# Antibody Fv design against a PadR family transcriptional regulator

Target, a PadR family transcriptional regulator: MAKSTTLLQGTLDLLILHSLGRGPLHGYAIAQTIHLLSDEVLTVEEGSLYPALYRLELDGALSSSWGLSENNRKAKYYEITRRGRKLIADQHQAWDRLSAAVDRVLARQPQ

Starting Fv, numbered sequentially along each chain: VH: QVQLVQSGAEVKKPGASVKVSCKASGYTFTNYYISWVRQAPGQGLEWMGVINSYGYTHYAQKLQGRVTMTTDTSTSTAYMELRSLRSDDTAVYYCARVDNYFLAVWGQGTTVTVSS VL: DIQMTQSPSSLSASVGDRVTITCRASEDIYNMLSWYQQKPGKAPKLLIYAADKLQTGVPSRFSGSGSGTDFTLTISSLQPEDFATYYCQQLFLPSTFGQGTKLEIK

A model of the two together, with the target as the first chain:
């Protein structure tokens, strides 16, 4: 669980940015999108989600504005920026290197 | 031993500018963000803005256009400049290190007095 | 901007009392709230982050609760060093503080 928590945090930023590829979403919708796209395997808690949104917005990867949710209540919507799209590429590349390295270890015999 | 040490008190006239420094020590400066908060005499805390390790900023709407926050990573120092000073800018100005999103470590404060 | 309203503005209490201070947000801020203590002439000190998480080195008599729009800071048994002004802060950008609650000795 500690390894998956560390990996999930780095992975969470990538997943958040990816979920916004088709337009702005409020935070709950971002979590629902990640949950749905993972075939309901990934559940993003509020305690992880909003700190990540804060960091991404401050880092310039997201911008935010107020809008009405599907429940007709005010919600803060997040939109990916040009910097955010560049960050997807960088983080996806880092994920590809990590996942390939893990696969190599698991496929090889210890000596 | 994490410390934020701010520059000394300033007295300014209306219309002038002030630049307050905040020197960090005891941690890797570029791993954390710096926020600025001010407090007018007898008043509450007022958030001014935040700057990340890449130089991106978010400012309070009230101060947009009058405030500039910068950093110098070679000296581990953050700066806040407030222009076109008014008497109601008289306050103690604090810098604070942002841990995730909350303000865990604070400087000692810098008193800025704006008087005609 | 999200407005934060603290209650009460001031409070008198005796050592040993249980004290409750509240903070209300104008919008849903989930758990994006912190509490600070400030003594005269000193910088603020972080007490609680993420609405209910105790900062390292803060005594366990301090606790936070709430989510959404309504938040509470509780001091279970007031000590002499707890007389100070308390602030909440909402942590979405741009951030805002409550107006403060001054806790005085009775």
């Amino acid at each position: 669980m500690a390894k998956s928590t560390t990996l999930l945090q780095g992975t969470l930023d990538l997943l958040i940015l990816h979920s916004l590829g088709r337009g702005p979403l409020h935070g709950y919708a971002i979590a629902q999108t990640i949950h749905l796209l993972s075939d309901e395997v990934l559940t993003v808690e509020e305690g992880s989600l909003y700190p990540a949104l804060y960091r991404l917005e401050l880092d310039g990867a997201l911008s935010s504005s107020w809008g009405l949710s599907e429940n007709n209540r005010k919600a803060k919507y997040y939109e990916i920026t040009r910097r955010g799209r560049k960050l997807i590429a960088d983080q996806h590349q880092a994920w590809d290197r990590l996942s390939a390295a893990v696969d190599r270890v698991l496929a090889r015999q210890p000596q | 031993q994490v410390q934020l040490v701010q520059s000394g008190a300033e007295v300014k006239k209306p219309g002038a500018s002030v630049k307050v420094s905040c020197k960090a020590s005891g941690y890797t400066f570029t791993n954390y963000y710096i926020s600025w908060v001010r407090q007018a005499p007898g008043q509450g805390l007022e958030w001014m803005g935040v700057i990340n390790s890449y130089g991106y900023t978010h400012y309070a709407q009230k101060l947009q256009g009058r405030v500039t926050m910068t950093t110098d990573t070679s000296t581990s120092t953050a700066y806040m400049e407030l222009r076109s000073l008014r008497s109601d800018d008289t306050a103690v100005y604090y810098c604070a290190r942002v841990d995730n999103y909350f303000l865990a470590v604070w400087g000692q404060g810098t008193t800025v007095t704006v008087s005609s | 901007d999200i407005q934060m309203t603290q209650s009460p503005s001031s409070l008198s209490a005796s050592v040993g009392d249980r004290v409750t201070i509240t903070c209300r947000a104008s919008e849903d801020i989930y758990n994006m709230l912190s509490w600070y203590q400030q003594k005269p002439g000193k910088a603020p000190k972080l007490l609680i982050y993420a609405a209910d998480k105790l900062q390292t080195g803060v005594p366990s008599r301090f606790s936070g609760s709430g989510s959404g729009t309504d938040f509470t800071l509780t001091i279970s048994s007031l000590q002499p060093e707890d007389f100070a002004t308390y602030y909440c802060q909402q942590l979405f950008l741009p951030s805002t503080f409550g107006q403060g609650t001054k806790l005085e000795i009775k």

Every structure and binding outcome here was predicted by computation, and none was measured.

## CDR-L1 beside E46 and Y50

The first candidate changed Y to H at position L:30 (H: and L: mark the Fv's heavy and light chains, and target residues have no prefix). Its predicted affinity rose above that of the starting design. The tyrosine had rested against E46 and Y50, hydrogen bonding only to Y50. Histidine touched and hydrogen bonded to both, and to Y28 as well. Its compact ring can donate and accept hydrogen bonds, which probably suited this patch of carboxylate and hydroxyl groups. It became the incumbent.

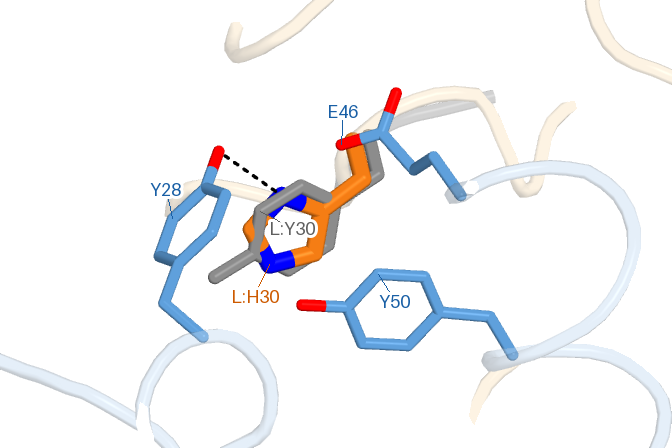
Y to H at position L:30, with the old side chain in gray, the new one in orange and target residues Y28, E46 and Y50 in blue. Throughout, dashed lines are the polar contacts of just the one model drawn; some don't hold up in repeat predictions, and the text doesn't count them.

Next door, N to G at position L:31 was predicted to gain affinity. The asparagine had only grazed E46 and G47, and glycine made no lasting contact. However, L:M32 now reached P51, while L:D28 came near the like charge of E46. Glycine may have let the loop settle better against the target despite that repulsion. This mutation was also carried forward.

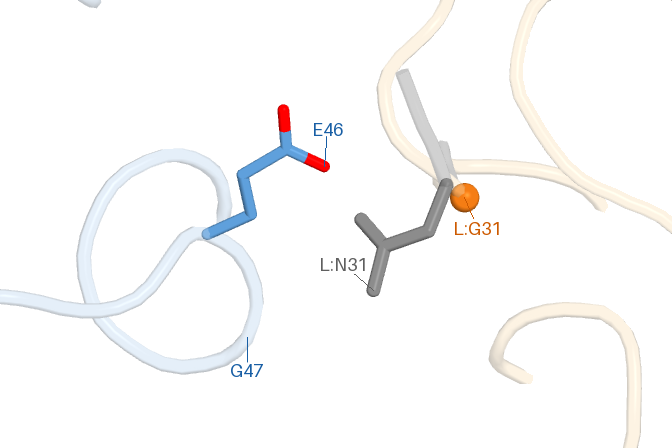
N to G at position L:31, with E46 and G47.

## The heavy-chain loops and the W66–K74 patch

In CDR-H2, H to K at position H:58 neither helped nor hurt predicted binding, so the incumbent stayed. Histidine had touched E57 and L58 and hydrogen bonded to the E57 backbone. Lysine gave up that bond and the L58 contact for a salt bridge with E57, and H:Y33 picked up Y54. The trade appeared to be even.

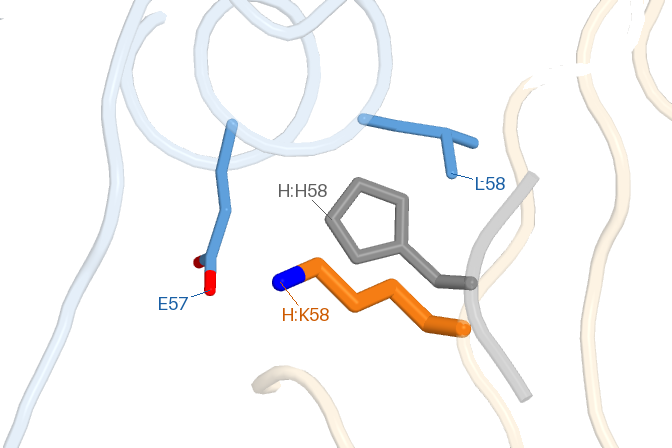
H to K at position H:58, with E57 and L58.

The CDR-H3 mutation N to T at position H:100 also brought no predicted change from the incumbent. Both small polar side chains merely brushed P51 and Y54, so little seemed to be at stake. L:D28 was no longer near E46, without evident benefit.

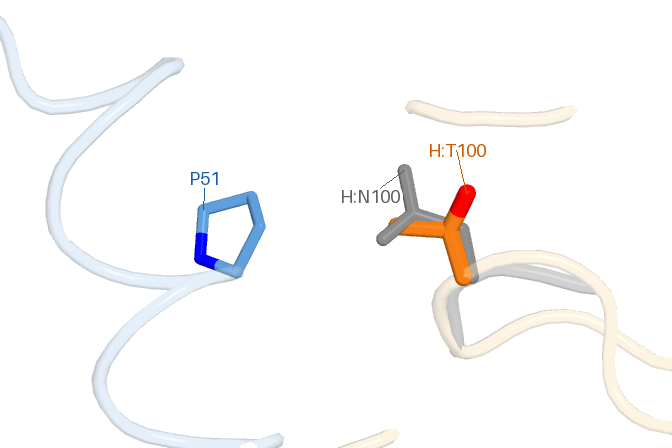
N to T at position H:100, with P51.

With E to R at position L:27, in CDR-L1, the modelled complex bound less tightly than the incumbent. Glutamate had lain against W66 and K74 and formed a salt bridge with the lysine. Arginine kept the W66 contact but put a positive charge beside K74. Turning attraction into repulsion was the likely cost, even though L:D28 left the vicinity of E46.

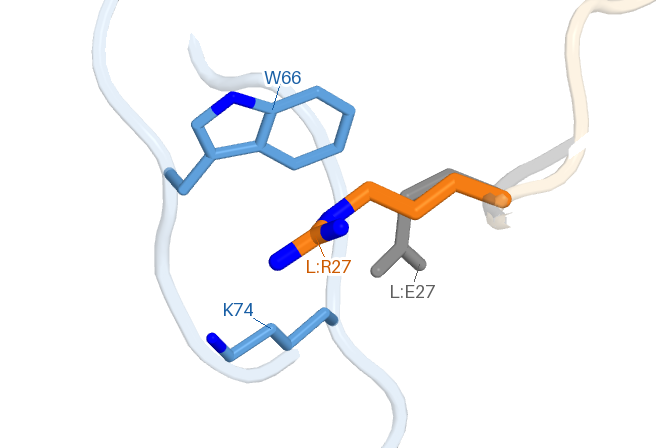
E to R at position L:27, with W66 and K74.

The next candidate carried N to F at position H:100, and its computed binding was weaker than the incumbent's. Phenylalanine pressed against P51, which asparagine had only skimmed, and H:Y33 gained Y54. These added contacts did not explain the loss. Since threonine was tolerated, the large ring may have been hard to accommodate.

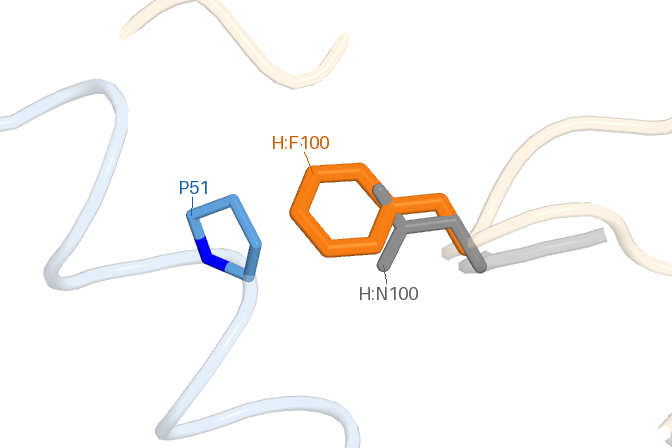
N to F at position H:100, with P51.

For Y to M at position H:101, also in CDR-H3, predicted affinity stayed level. Methionine covered P51 and Y54 as tyrosine had, suggesting that nonpolar surface mattered more than the ring. Elsewhere, H:Y33 gained Y54 while L:M32 lost it, H:H58 lost its bond to the E57 backbone, and L:D28 drew away from E46.

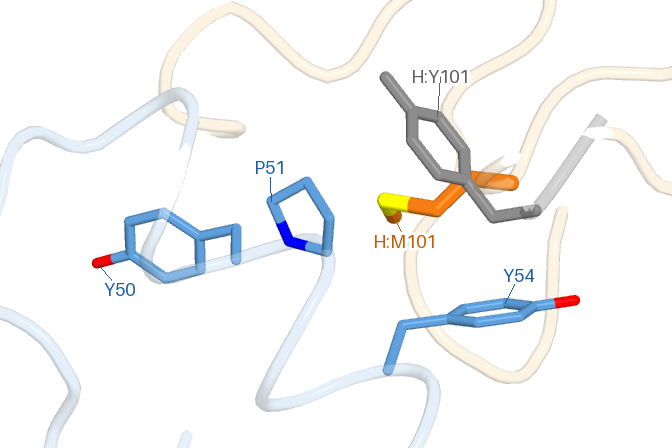
Y to M at position H:101, with Y50, P51 and Y54.

In CDR-H2, N to D at position H:52 was expected to keep the incumbent's affinity. Asparagine had hydrogen bonded to D59. The similarly sized aspartate lost that bond and sat against L58 and D59, placing acid beside acid. The added contact may have offset the repulsion, or the bond may have been worth little.

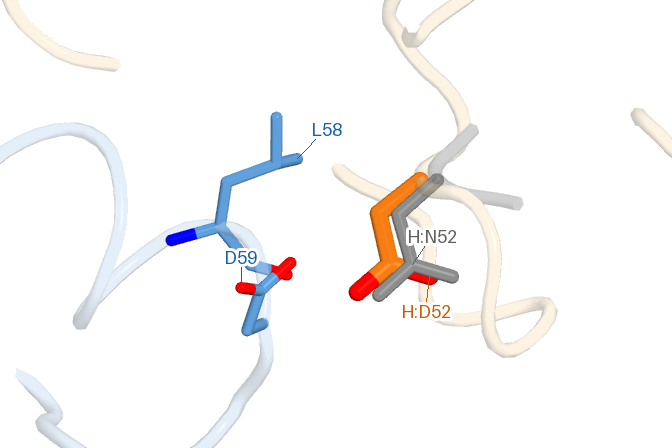
N to D at position H:52, with L58 and D59.

Y to L at position H:101 neither improved nor impaired modelled binding. Leucine retained tyrosine's contacts with P51 and Y54, a further sign that these rings needed no aromatic partner. The incumbent still carried only L:H30 and L:G31.

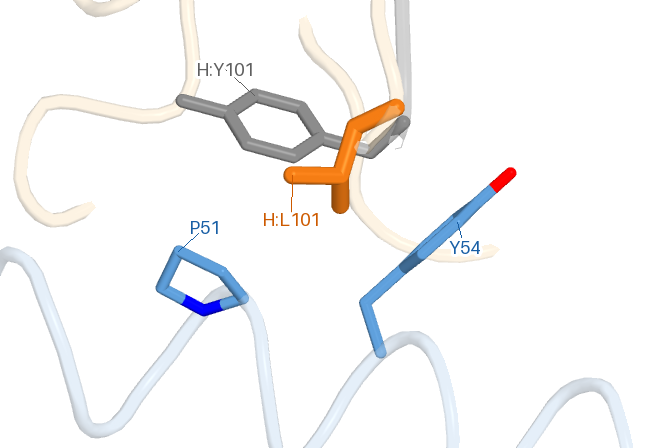
Y to L at position H:101, with P51 and Y54.

## The Fv opposite E46, D59 and P51

The reversion H to Y at position L:30 was a predicted regression from the incumbent. In this background, histidine had hydrogen bonded to E46 and Y50, whereas tyrosine touched both and bonded to neither. L:D28 also moved away from E46. The result suggested that histidine's advantage persisted with glycine beside it.

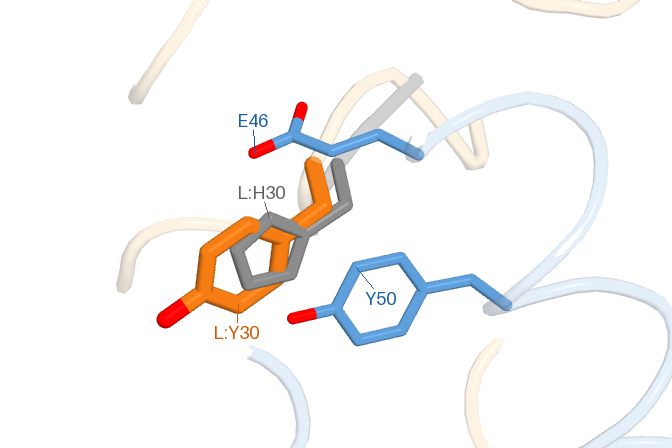
H to Y at position L:30, with E46 and Y50.

With I in place of histidine (H to I at position L:30), the complex was likewise predicted to bind less tightly. Isoleucine touched E46 and Y50, but its side chain cannot hydrogen bond. L:M32 lost P51, L:D28 left E46, and H:V98 gained Y54. Together with the tyrosine results, this pointed to well-placed hydrogen bonds as the source of histidine's value.

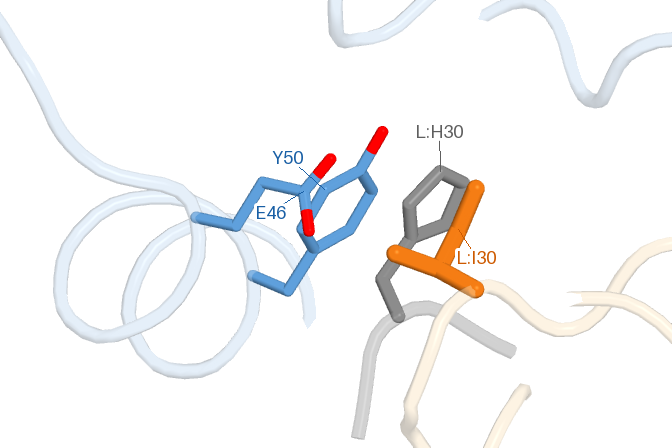
H to I at position L:30, with E46 and Y50.

For N to Y at position H:52, computed binding was weaker than the incumbent's. Tyrosine lost the hydrogen bond to D59 and made only glancing contact with L58 and D59. Again H:V98 reached Y54 and L:D28 left E46. Aspartate had lost the same bond without penalty, so a poor fit for the bulky ring was the likelier cause.

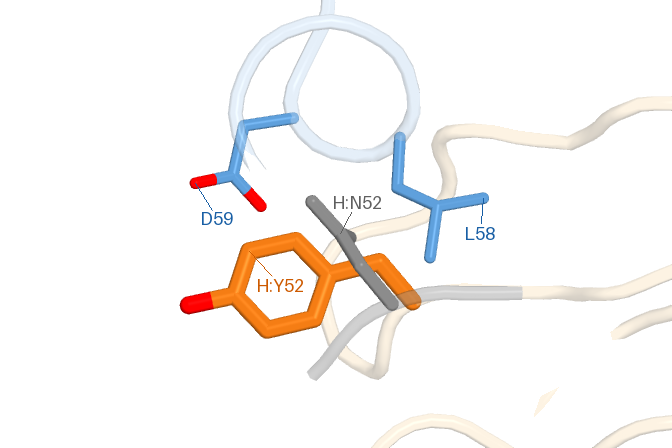
N to Y at position H:52, with L58 and D59.

Y to I at position H:101 left predicted affinity where it was. Isoleucine kept the contacts with P51 and Y54, while H:Y33 gained Y54 and L:D28 parted from E46. Like methionine and leucine, it apparently supplied enough nonpolar surface to stand in for tyrosine.

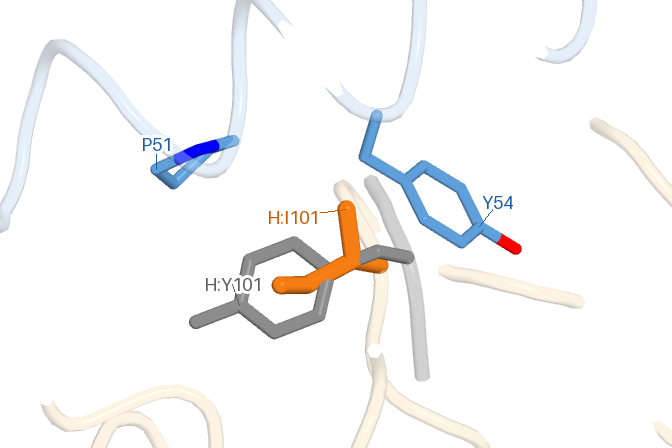
Y to I at position H:101, with P51 and Y54.

## CDR-L3 and CDR-H2

In CDR-L3, L to I at position L:91 was predicted to retain the incumbent's affinity. Isoleucine sat more firmly against Y54 than leucine had, but the extra contact evidently added little, and the mutation was not kept.

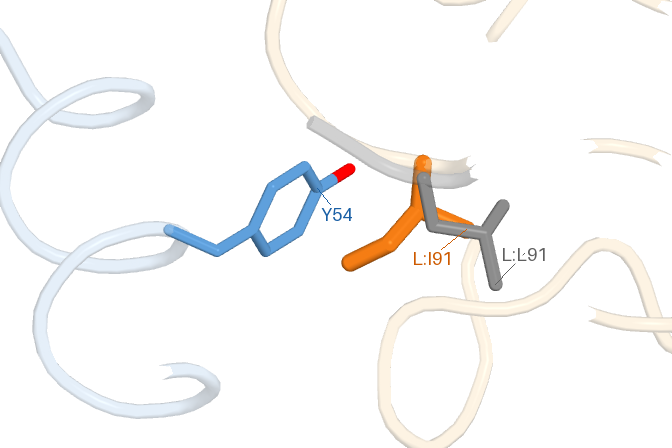
L to I at position L:91, with Y54.

Beside it, F to L at position L:92 helped predicted binding and became the incumbent. Phenylalanine had leaned on Y50, whereas leucine only lightly touched Y50, K76 and Y78. The contacts alone did not account for the gain, though the smaller side chain may have eased crowding.

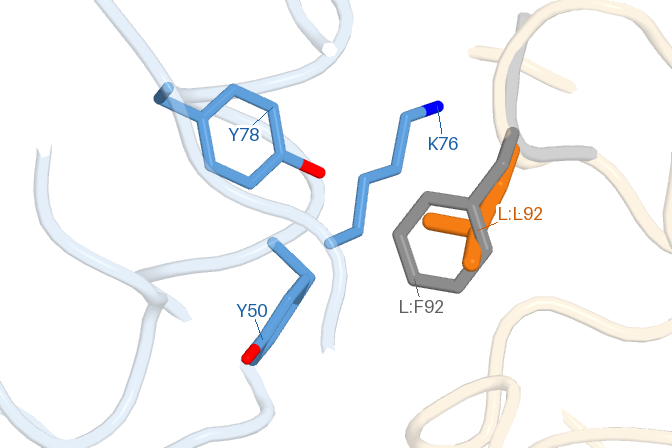
F to L at position L:92, with Y50, K76 and Y78.

L to S at position L:91 showed no predicted change from the new incumbent. Serine, like leucine, scarcely reached Y54. With a small polar residue tolerated as well as isoleucine, this position seemed to contribute little.

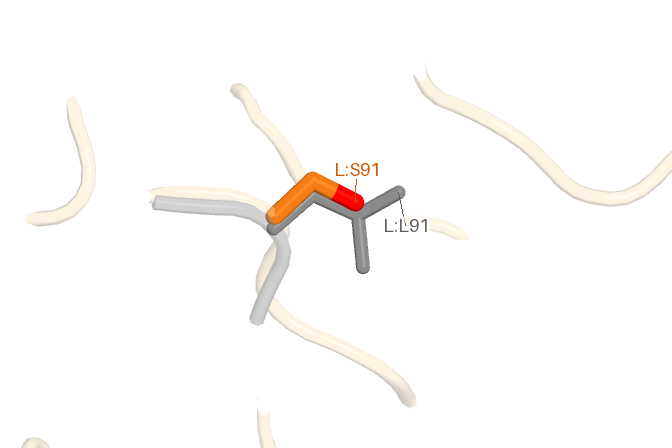
L to S at position L:91, with no target residue near enough to be drawn.

With Y to N at position H:56, in CDR-H2, the modelled complex bound as tightly as the incumbent. Tyrosine had lain across D59 and R83. Asparagine exchanged those contacts for a hydrogen bond to the D59 backbone, apparently of similar worth, and was not carried forward.

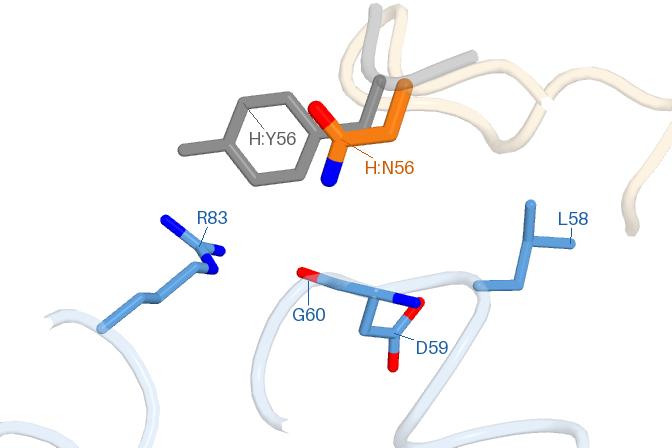
Y to N at position H:56, with L58, D59, G60 and R83.

## The whole interface

The best design combined Y to H at position L:30, N to G at position L:31 and F to L at position L:92. It was predicted to bind far better than the starting Fv, with moderate confidence in the modelled interface.

Final Fv: VH: QVQLVQSGAEVKKPGASVKVSCKASGYTFTNYYISWVRQAPGQGLEWMGVINSYGYTHYAQKLQGRVTMTTDTSTSTAYMELRSLRSDDTAVYYCARVDNYFLAVWGQGTTVTVSS VL: DIQMTQSPSSLSASVGDRVTITCRASEDIHGMLSWYQQKPGKAPKLLIYAADKLQTGVPSRFSGSGSGTDFTLTISSLQPEDFATYYCQQLLLPSTFGQGTKLEIK

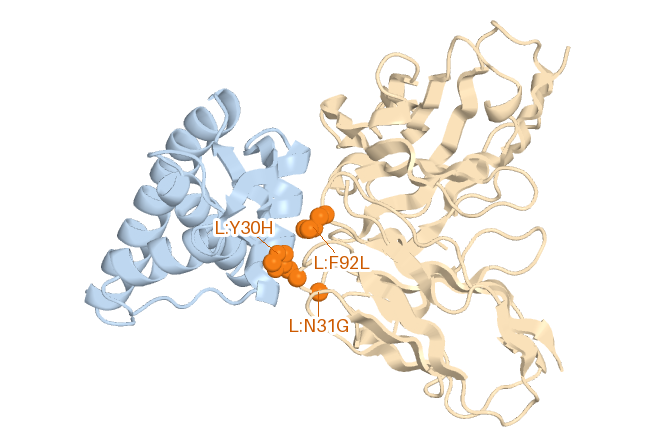
The whole final complex, with the target in pale blue, the Fv in pale orange and the side chains that differ from the start as orange spheres.

On the light chain, the predictions favored histidine at L:30 to hydrogen bond with E46 and Y50, and an acid at L:27 to pair with K74. They also preferred glycine to asparagine at L:31 and leucine to phenylalanine at L:92, although neither replacement made firm contact itself.

Opposite P51 and Y54, H:101 accepted tyrosine, methionine, leucine or isoleucine, suggesting that any sizeable hydrophobic side chain could serve. Small polar residues suited H:52 and H:100, while H:56, H:58 and L:91 tolerated the alternatives tried.

The rest of the modelled interface was never mutated, so its preferences remained untested. H:Y33 and H:V50 lay against L58, with H:Y33 also hydrogen bonding to D59. L:I2 touched W66, and L:M32 covered Y50, P51 and Y54. L:L93 met Y54, E57 and L58 and hydrogen bonded to K76 through its backbone.

The predictions argued against a positive charge at L:27, tyrosine or isoleucine at L:30, and large aromatic rings at H:52 or H:100. Overall, they favored compact side chains and well-matched polar partners over added bulk.